Recognition of a Corynebacterium ASCH domain protein by a minibinder

A surface that mixes carboxylates with exposed aromatic rings poses two chemical problems. A partner must cover the nonpolar groups, and it must compensate the charged ones for the water they lose. The ASCH domain-containing protein from Corynebacterium presented such a site to a 75-residue minibinder. All structures and effects on binding were computed, not measured.

Target sequence: MPNLSIGEYAFPGPLRDQLVAAIVAGEKTSTSSLVAEYVDSPLPKIGDREIVVDSNNQHVCITCVTNVSVVQFANVPLSHALAEGEGFRTVADWAAEHRDFWQSREFQESLPQPISITDHTEVVCVSFVVSHIF

Starting binder: MFVEEFKLSYVKRIEVEDGVIILEIENIVPHKFKRSLYWIRRFARENGYELSSILSESKDSRGLVRARLRIVPSQ

The predicted pose of the binder on its target:
Amino acid sequence: MPNLSIGEYAFPGPLRDQLVAAIVAGEKTSTSSLVAEYVDSPLPKIGDREIVVDSNNQHVCITCVTNVSVVQFANVPLSHALAEGEGFRTVADWAAEHRDFWQSREFQESLPQPISITDHTEVVCVSFVVSHIF
Amino acid sequence: MFVEEFKLSYVKRIEVEDGVIILEIENIVPHKFKRSLYWIRRFARENGYELSSILSESKDSRGLVRARLRIVPSQ
Repeated sequence: MPNLSIGEYAFPGPLRDQLVAAIVAGEKTSTSSLVAEYVDSPLPKIGDREIVVDSNNQHVCITCVTNVSVVQFANVPLSHALAEGEGFRTVADWAAEHRDFWQSREFQESLPQPISITDHTEVVCVSFVVSHIF
Repeated sequence: MFVEEFKLSYVKRIEVEDGVIILEIENIVPHKFKRSLYWIRRFARENGYELSSILSESKDSRGLVRARLRIVPSQ
């Protein structure tokens, strides 16, 4: 495969194994990020592909982006939250988990400048499908 | 050993000297590099370590990140 980027979900270990299994099973078909994470990078676009790796760096599958939407934090749709494949059953549960994640010390320290997570914070909602299984 | 879990696809080299871990990173897009710092910090802290500094960070001609990270035991 020429020059596909590597999709590394979480750190190697139980969480990565869970997320990668959910992707392969078709349970996880979306992921979330903040517009603020893309200060010096283009947003994802439809057709972007990644090679997903497991906790042993083995190639598992290729994903292909099918949709990219930028929505305010308060407006993330239920369908996106369900498609995260992490067991969220409501937007409120999705929002609580993501607020905790994005406001964490480790996340904030990894940004060029601190951000506040408000109802108006811009969220990048990416949908994808598995296009190949190795 | 905890160090083995830093063998990520974008980690070219891991050096361990006197309890200090140096990660040499390359070929990762900037937003993924930022996200990887979150995971590296979290994992290090969970194991009694700290990402103490980003020794270097630059982009190659393709816009991909090269970096060196210094990880030390927590105080």

The binder's second helix lay against target Glu37, Asp40, Phe101, Glu106, Phe107 and Glu109, while its first helix and the following loop met the region around target Phe11. Each mutant was compared with the parent sequence, the best design at that point.

1. There was reason to expect that replacing Lys34 with Arg would strengthen binding. In the second helix, lysine had paired with target Asp40 and rested against target Pro112. Arginine kept only the proline contact, and contacts made by binder Glu5 and Lys32 lapsed, so the interface offered no evident explanation. Arg34 was carried forward.

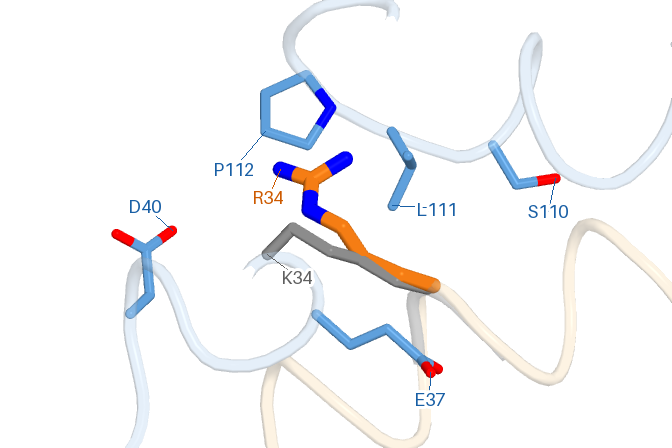
Lys34 to Arg, with the old side chain gray, the new one orange, and target residues including Asp40 and Pro112 blue. Throughout, dashed lines are the polar contacts of just the one model drawn; the text goes by what most predictions agree on, which may be fewer bonds.

2. In predicted binding, His31 to Met with Arg35 to Leu was a step backward. Methionine lost the histidine's backbone hydrogen bond to target Ser41. Leucine gave up the salt bridge to target Glu37 and only grazed target Phe101. Either loss of polar pairing could have been responsible, and the parent sequence stood.

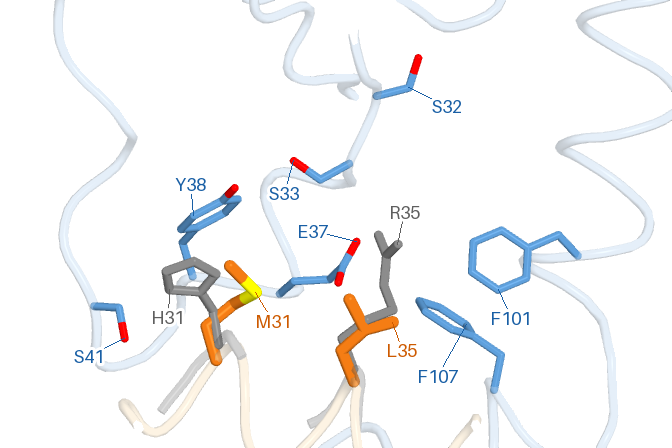
His31 to Met and Arg35 to Leu, near target Glu37, Tyr38, Ser41 and Phe101.

3. If Arg42 were changed to Asn, modelled binding would probably be compromised. The shorter, neutral side chain scarcely reached target Glu106, against which arginine had lain, and hydrogen bonds from the same helix to target Ser41 and Ser110 disappeared. Length or charge may have mattered, and arginine stayed.

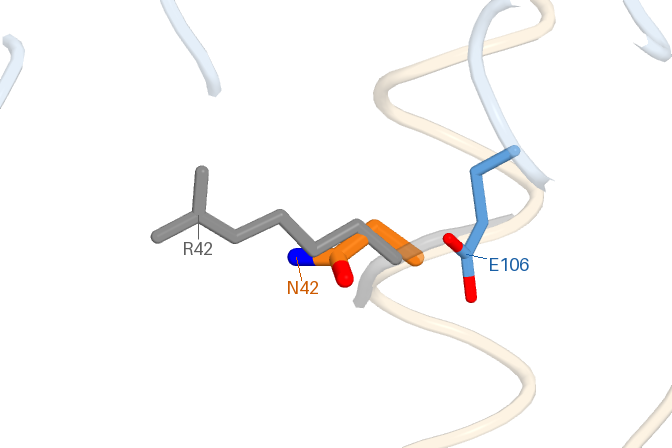
Arg42 to Asn, beside target Glu106.

4. Once Val29 to Glu and Phe43 to His were introduced, the design was predicted to bind more tightly. Glu29 hydrogen-bonded to target Ser5 from a previously unengaged loop position, and binder Lys32 regained its bond to the backbone of target Ile6. Histidine met target Phe11 as phenylalanine had. Both replacements were kept, their separate contributions unknown.

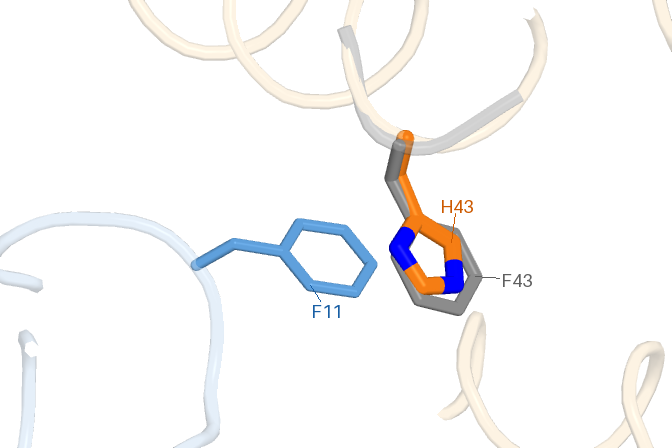
Phe43 to His, beside target Phe11.

5. For His31 to Leu with His43 to Met, the conclusion was that computed binding deteriorated sharply. Methionine still touched target Phe11, but leucine lay against target Glu37 and Tyr38 without the hydrogen bonds to target Ser41. As in mutant 2, this suggested a polar role for His31 without isolating it. Neither replacement was retained.

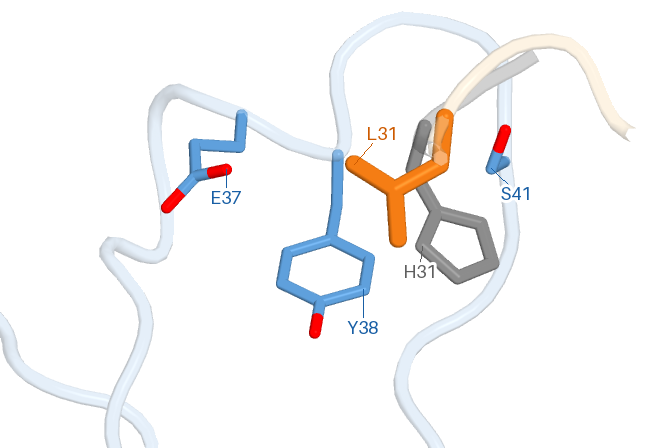
His31 to Leu, near target Glu37, Tyr38 and Ser41.

6. Arg35 to Lys with Arg41 to Phe could be expected to weaken binding. Lysine preserved the salt bridge to target Glu37 but left target Phe101. Phenylalanine remained against target Glu106 and Glu109, yet its ring could not reproduce arginine's salt bridge to target Glu109 or hydrogen bond to target Ser110. The pair was set aside.

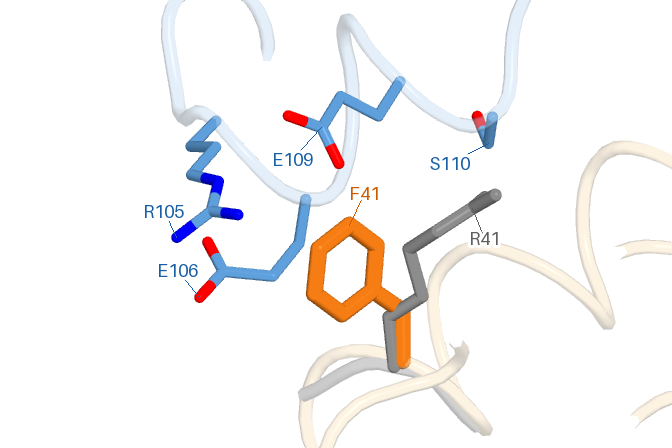
Arg41 to Phe, near target Glu106, Glu109 and Ser110.

7. In modelled binding, Phe6 to Tyr was neither a gain nor a loss. Either ring in the first helix rested on target Phe11, and the added hydroxyl found no steady partner. Phe6 remained.

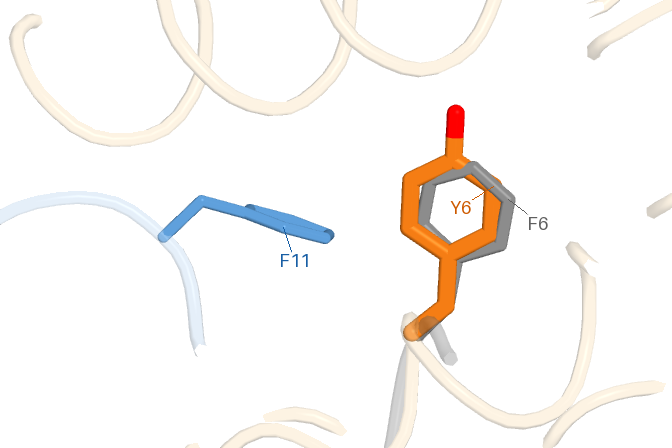
Phe6 to Tyr, beside target Phe11.

8. Were Arg34 returned to Lys and His43 to Phe, predicted binding would probably suffer. Their respective contacts with target Pro112 and Phe11 persisted, although binder His31 lost a hydrogen bond to target Ser41. The result agreed with mutant 1, but the local contacts explained little. Both reversions were dropped.

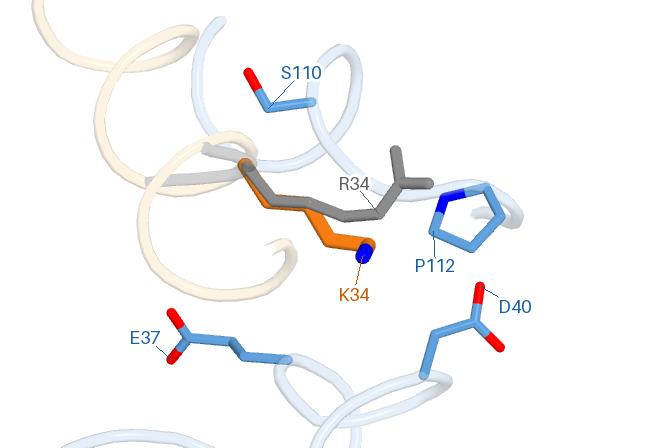
Arg34 to Lys, near target Asp40 and Pro112.

9. With Phe2 to Trp and Ser36 to Leu in place, the design became a tighter binder in the calculation. Position 2, in the first helix, had no persistent target contact before or after, and Leu36 merely brushed target Glu8. Elsewhere, binder Glu5 returned to target Phe11, and binder Ser9 settled against target Ile6 and Glu8, suggesting an indirect effect. Both replacements entered the parent sequence.

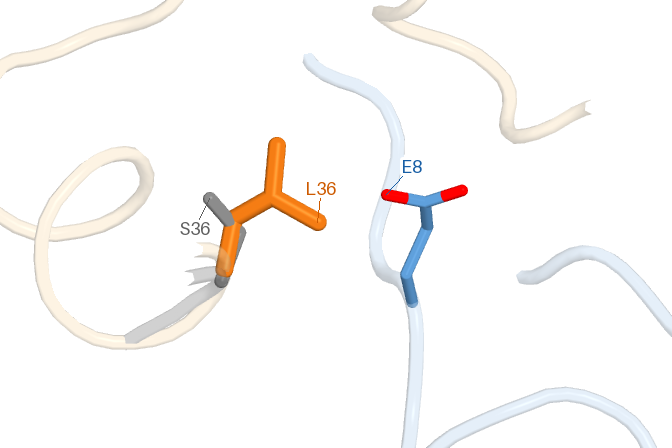
Ser36 to Leu, beside target Glu8.

10. The upshot of Leu8 to Arg with Arg34 to Gln was a steep fall in predicted binding. Arg8 kept the loop's contacts with target Phe11 and Pro112's counterpart across the site, target Pro12, but brought positive charge near target Arg16. Glutamine only skimmed target Pro112 and lacked the salt bridge to target Asp40 that Arg34 made in this parent. Repulsion and lost attraction may both have contributed, and the mutant was discarded.

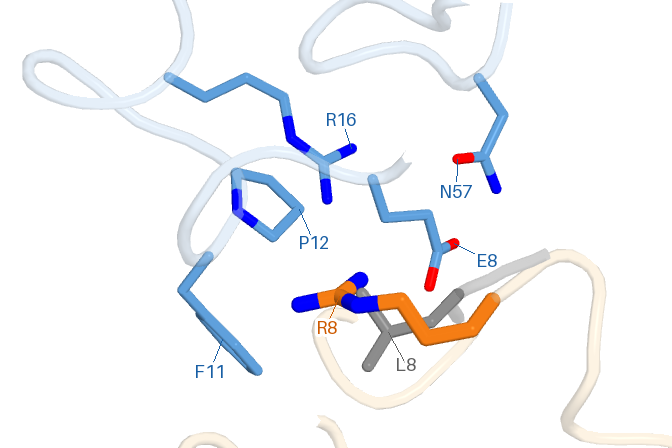
Leu8 to Arg, near target Phe11, Pro12 and Arg16.

11. There was reason to expect that Tyr38 to Met with His43 to Phe would leave binding about the same. Like tyrosine, methionine fitted against target Phe101, Glu106 and Phe107 and kept the backbone hydrogen bond to target Ser110, so a flexible nonpolar chain apparently could stand in for the ring. Position 43 still met target Phe11. The parent sequence was retained.

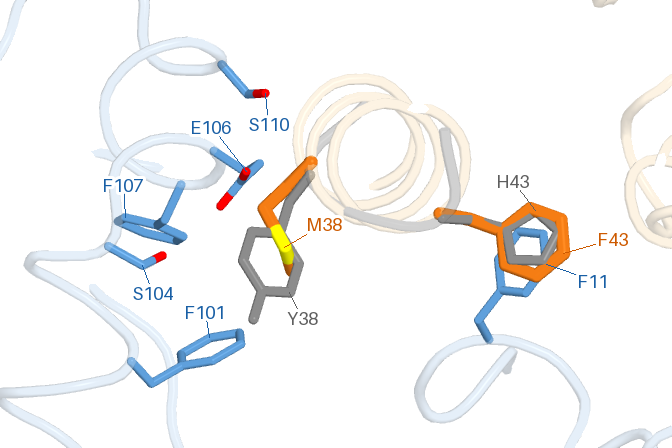
Tyr38 to Met and His43 to Phe, near target Phe11, Phe101 and Phe107.

12. In computed binding, Tyr38 to Glu was a large step backward. Glutamate abandoned target Phe101 and Phe107, lost the bond to target Ser110, and sat near the like charge of target Glu109. Binder Glu5 and Leu8 also left target Phe11. A carboxylate seemed ill suited to this aromatic patch with its acidic rim, and tyrosine stayed.

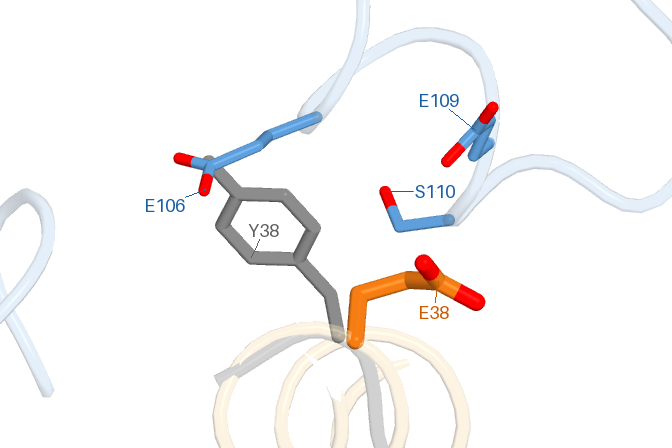
Tyr38 to Glu, with the old binder overlaid on the new pose, near target Glu106, Glu109 and Ser110.

13. If Tyr38 to Arg and Glu50 to Tyr were made together, modelled binding would probably be severely compromised. Arginine touched target Phe107 and hydrogen-bonded to target Ser110 but lost target Phe101. In the binder's third strand, Tyr50 made no lasting contact where glutamate had paired with target Arg105. Either loss could have mattered, and neither replacement was kept.

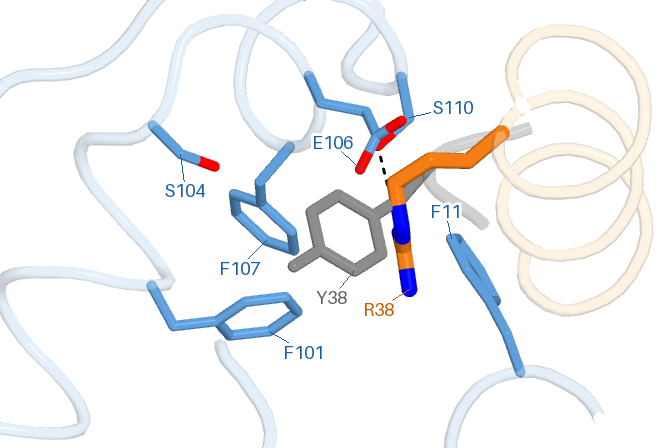
Tyr38 to Arg, near target Phe101, Glu106, Phe107 and Ser110.

14. Once Pro30 to Lys and Leu36 to Phe were introduced, the design became a weaker predicted binder. Proline had rested on target Asp40, which lysine hardly engaged despite its opposite charge. Phe36, like leucine, only brushed target Glu8. Binder His31 lost its hold on target Ser41, perhaps because the start of the helix shifted. The parent sequence stood.

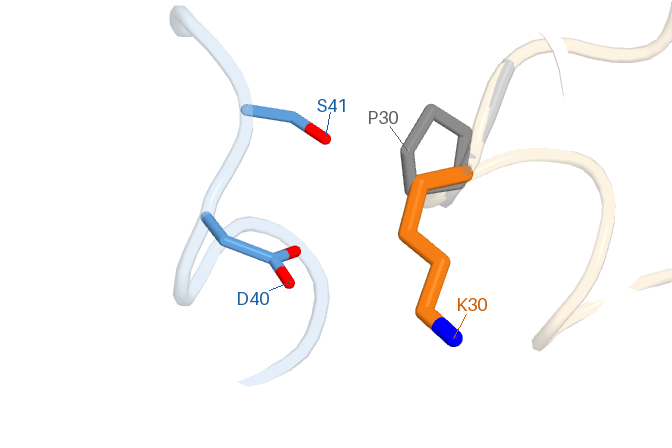
Pro30 to Lys, near target Asp40 and Ser41.

15. The verdict on Arg35 to Trp with Arg41 to Tyr was that predicted binding deteriorated greatly. The new residues hydrogen-bonded to target Glu37 and Glu109, respectively, where the arginines had formed salt bridges, and hydrogen bonds to target Ser110 vanished. Neutral donors appeared to be poor substitutes for cations here, and the pair was rejected.

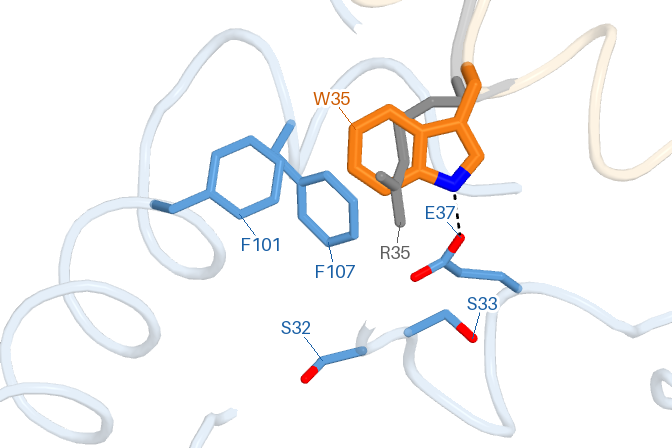
Arg35 to Trp, near target Glu37, Phe101 and Phe107.

16. Leu8 to Gly with Glu29 to Val was expected to make binding neither stronger nor weaker. Glycine surrendered the contacts with target Phe11 and Pro12, and valine the hydrogen bond to target Ser5. These loop interactions may have been dispensable, although opposing effects could not be excluded. Neither replacement was adopted.

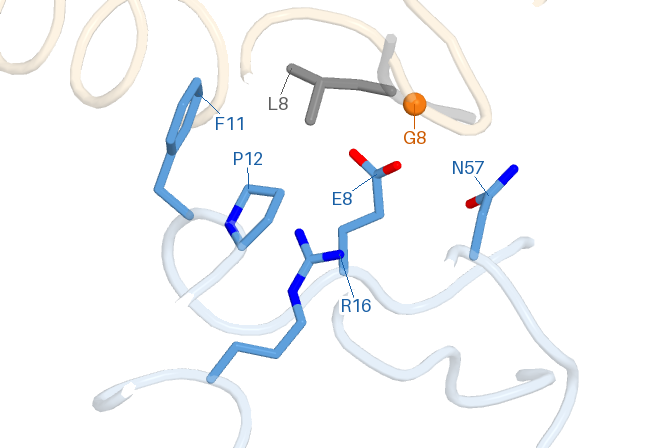
Leu8 to Gly, near target Glu8, Phe11, Pro12 and Asn57.

The best design was mutant 9, which carried Phe2 to Trp, Val29 to Glu, Lys34 to Arg, Ser36 to Leu and Phe43 to His. It was predicted to bind far better than the starting binder, and its interface was modelled with confidence.

Final binder: MWVEEFKLSYVKRIEVEDGVIILEIENIEPHKFRRLLYWIRRHARENGYELSSILSESKDSRGLVRARLRIVPSQ

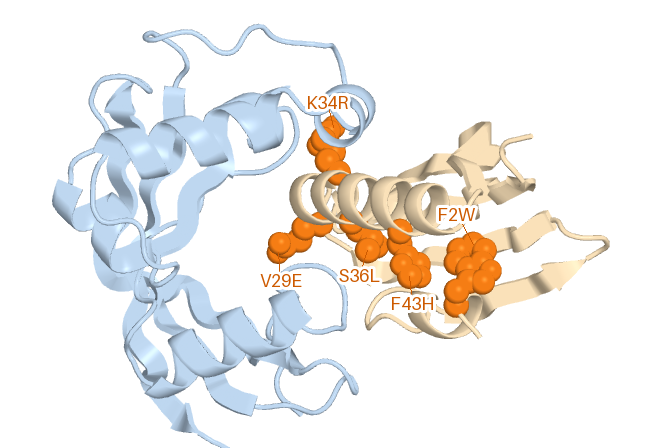
The final complex, with the target pale blue, the binder pale orange, and side chains differing from the start as orange spheres.

The predictions favored a binder helix that set positive charges around a largely nonpolar center. At that center, position 38 accepted tyrosine, or methionine in a double mutant, against target Phe101 and Phe107. Arginine was preferred at 34 and 42, near target Asp40 and Glu106, as single replacements showed. Paired replacements suggested arginine also at 35 and 41, for target Glu37 and Glu109, along with Pro30 against target Asp40 and a hydrogen-bonding His31 at target Ser41.

The region around target Phe11 appeared more tolerant, admitting either phenylalanine or tyrosine at binder position 6. The predictions argued against charge at position 38 and, on the evidence of double mutants, against neutral residues at 35 and 41 or a cation beside target Arg16.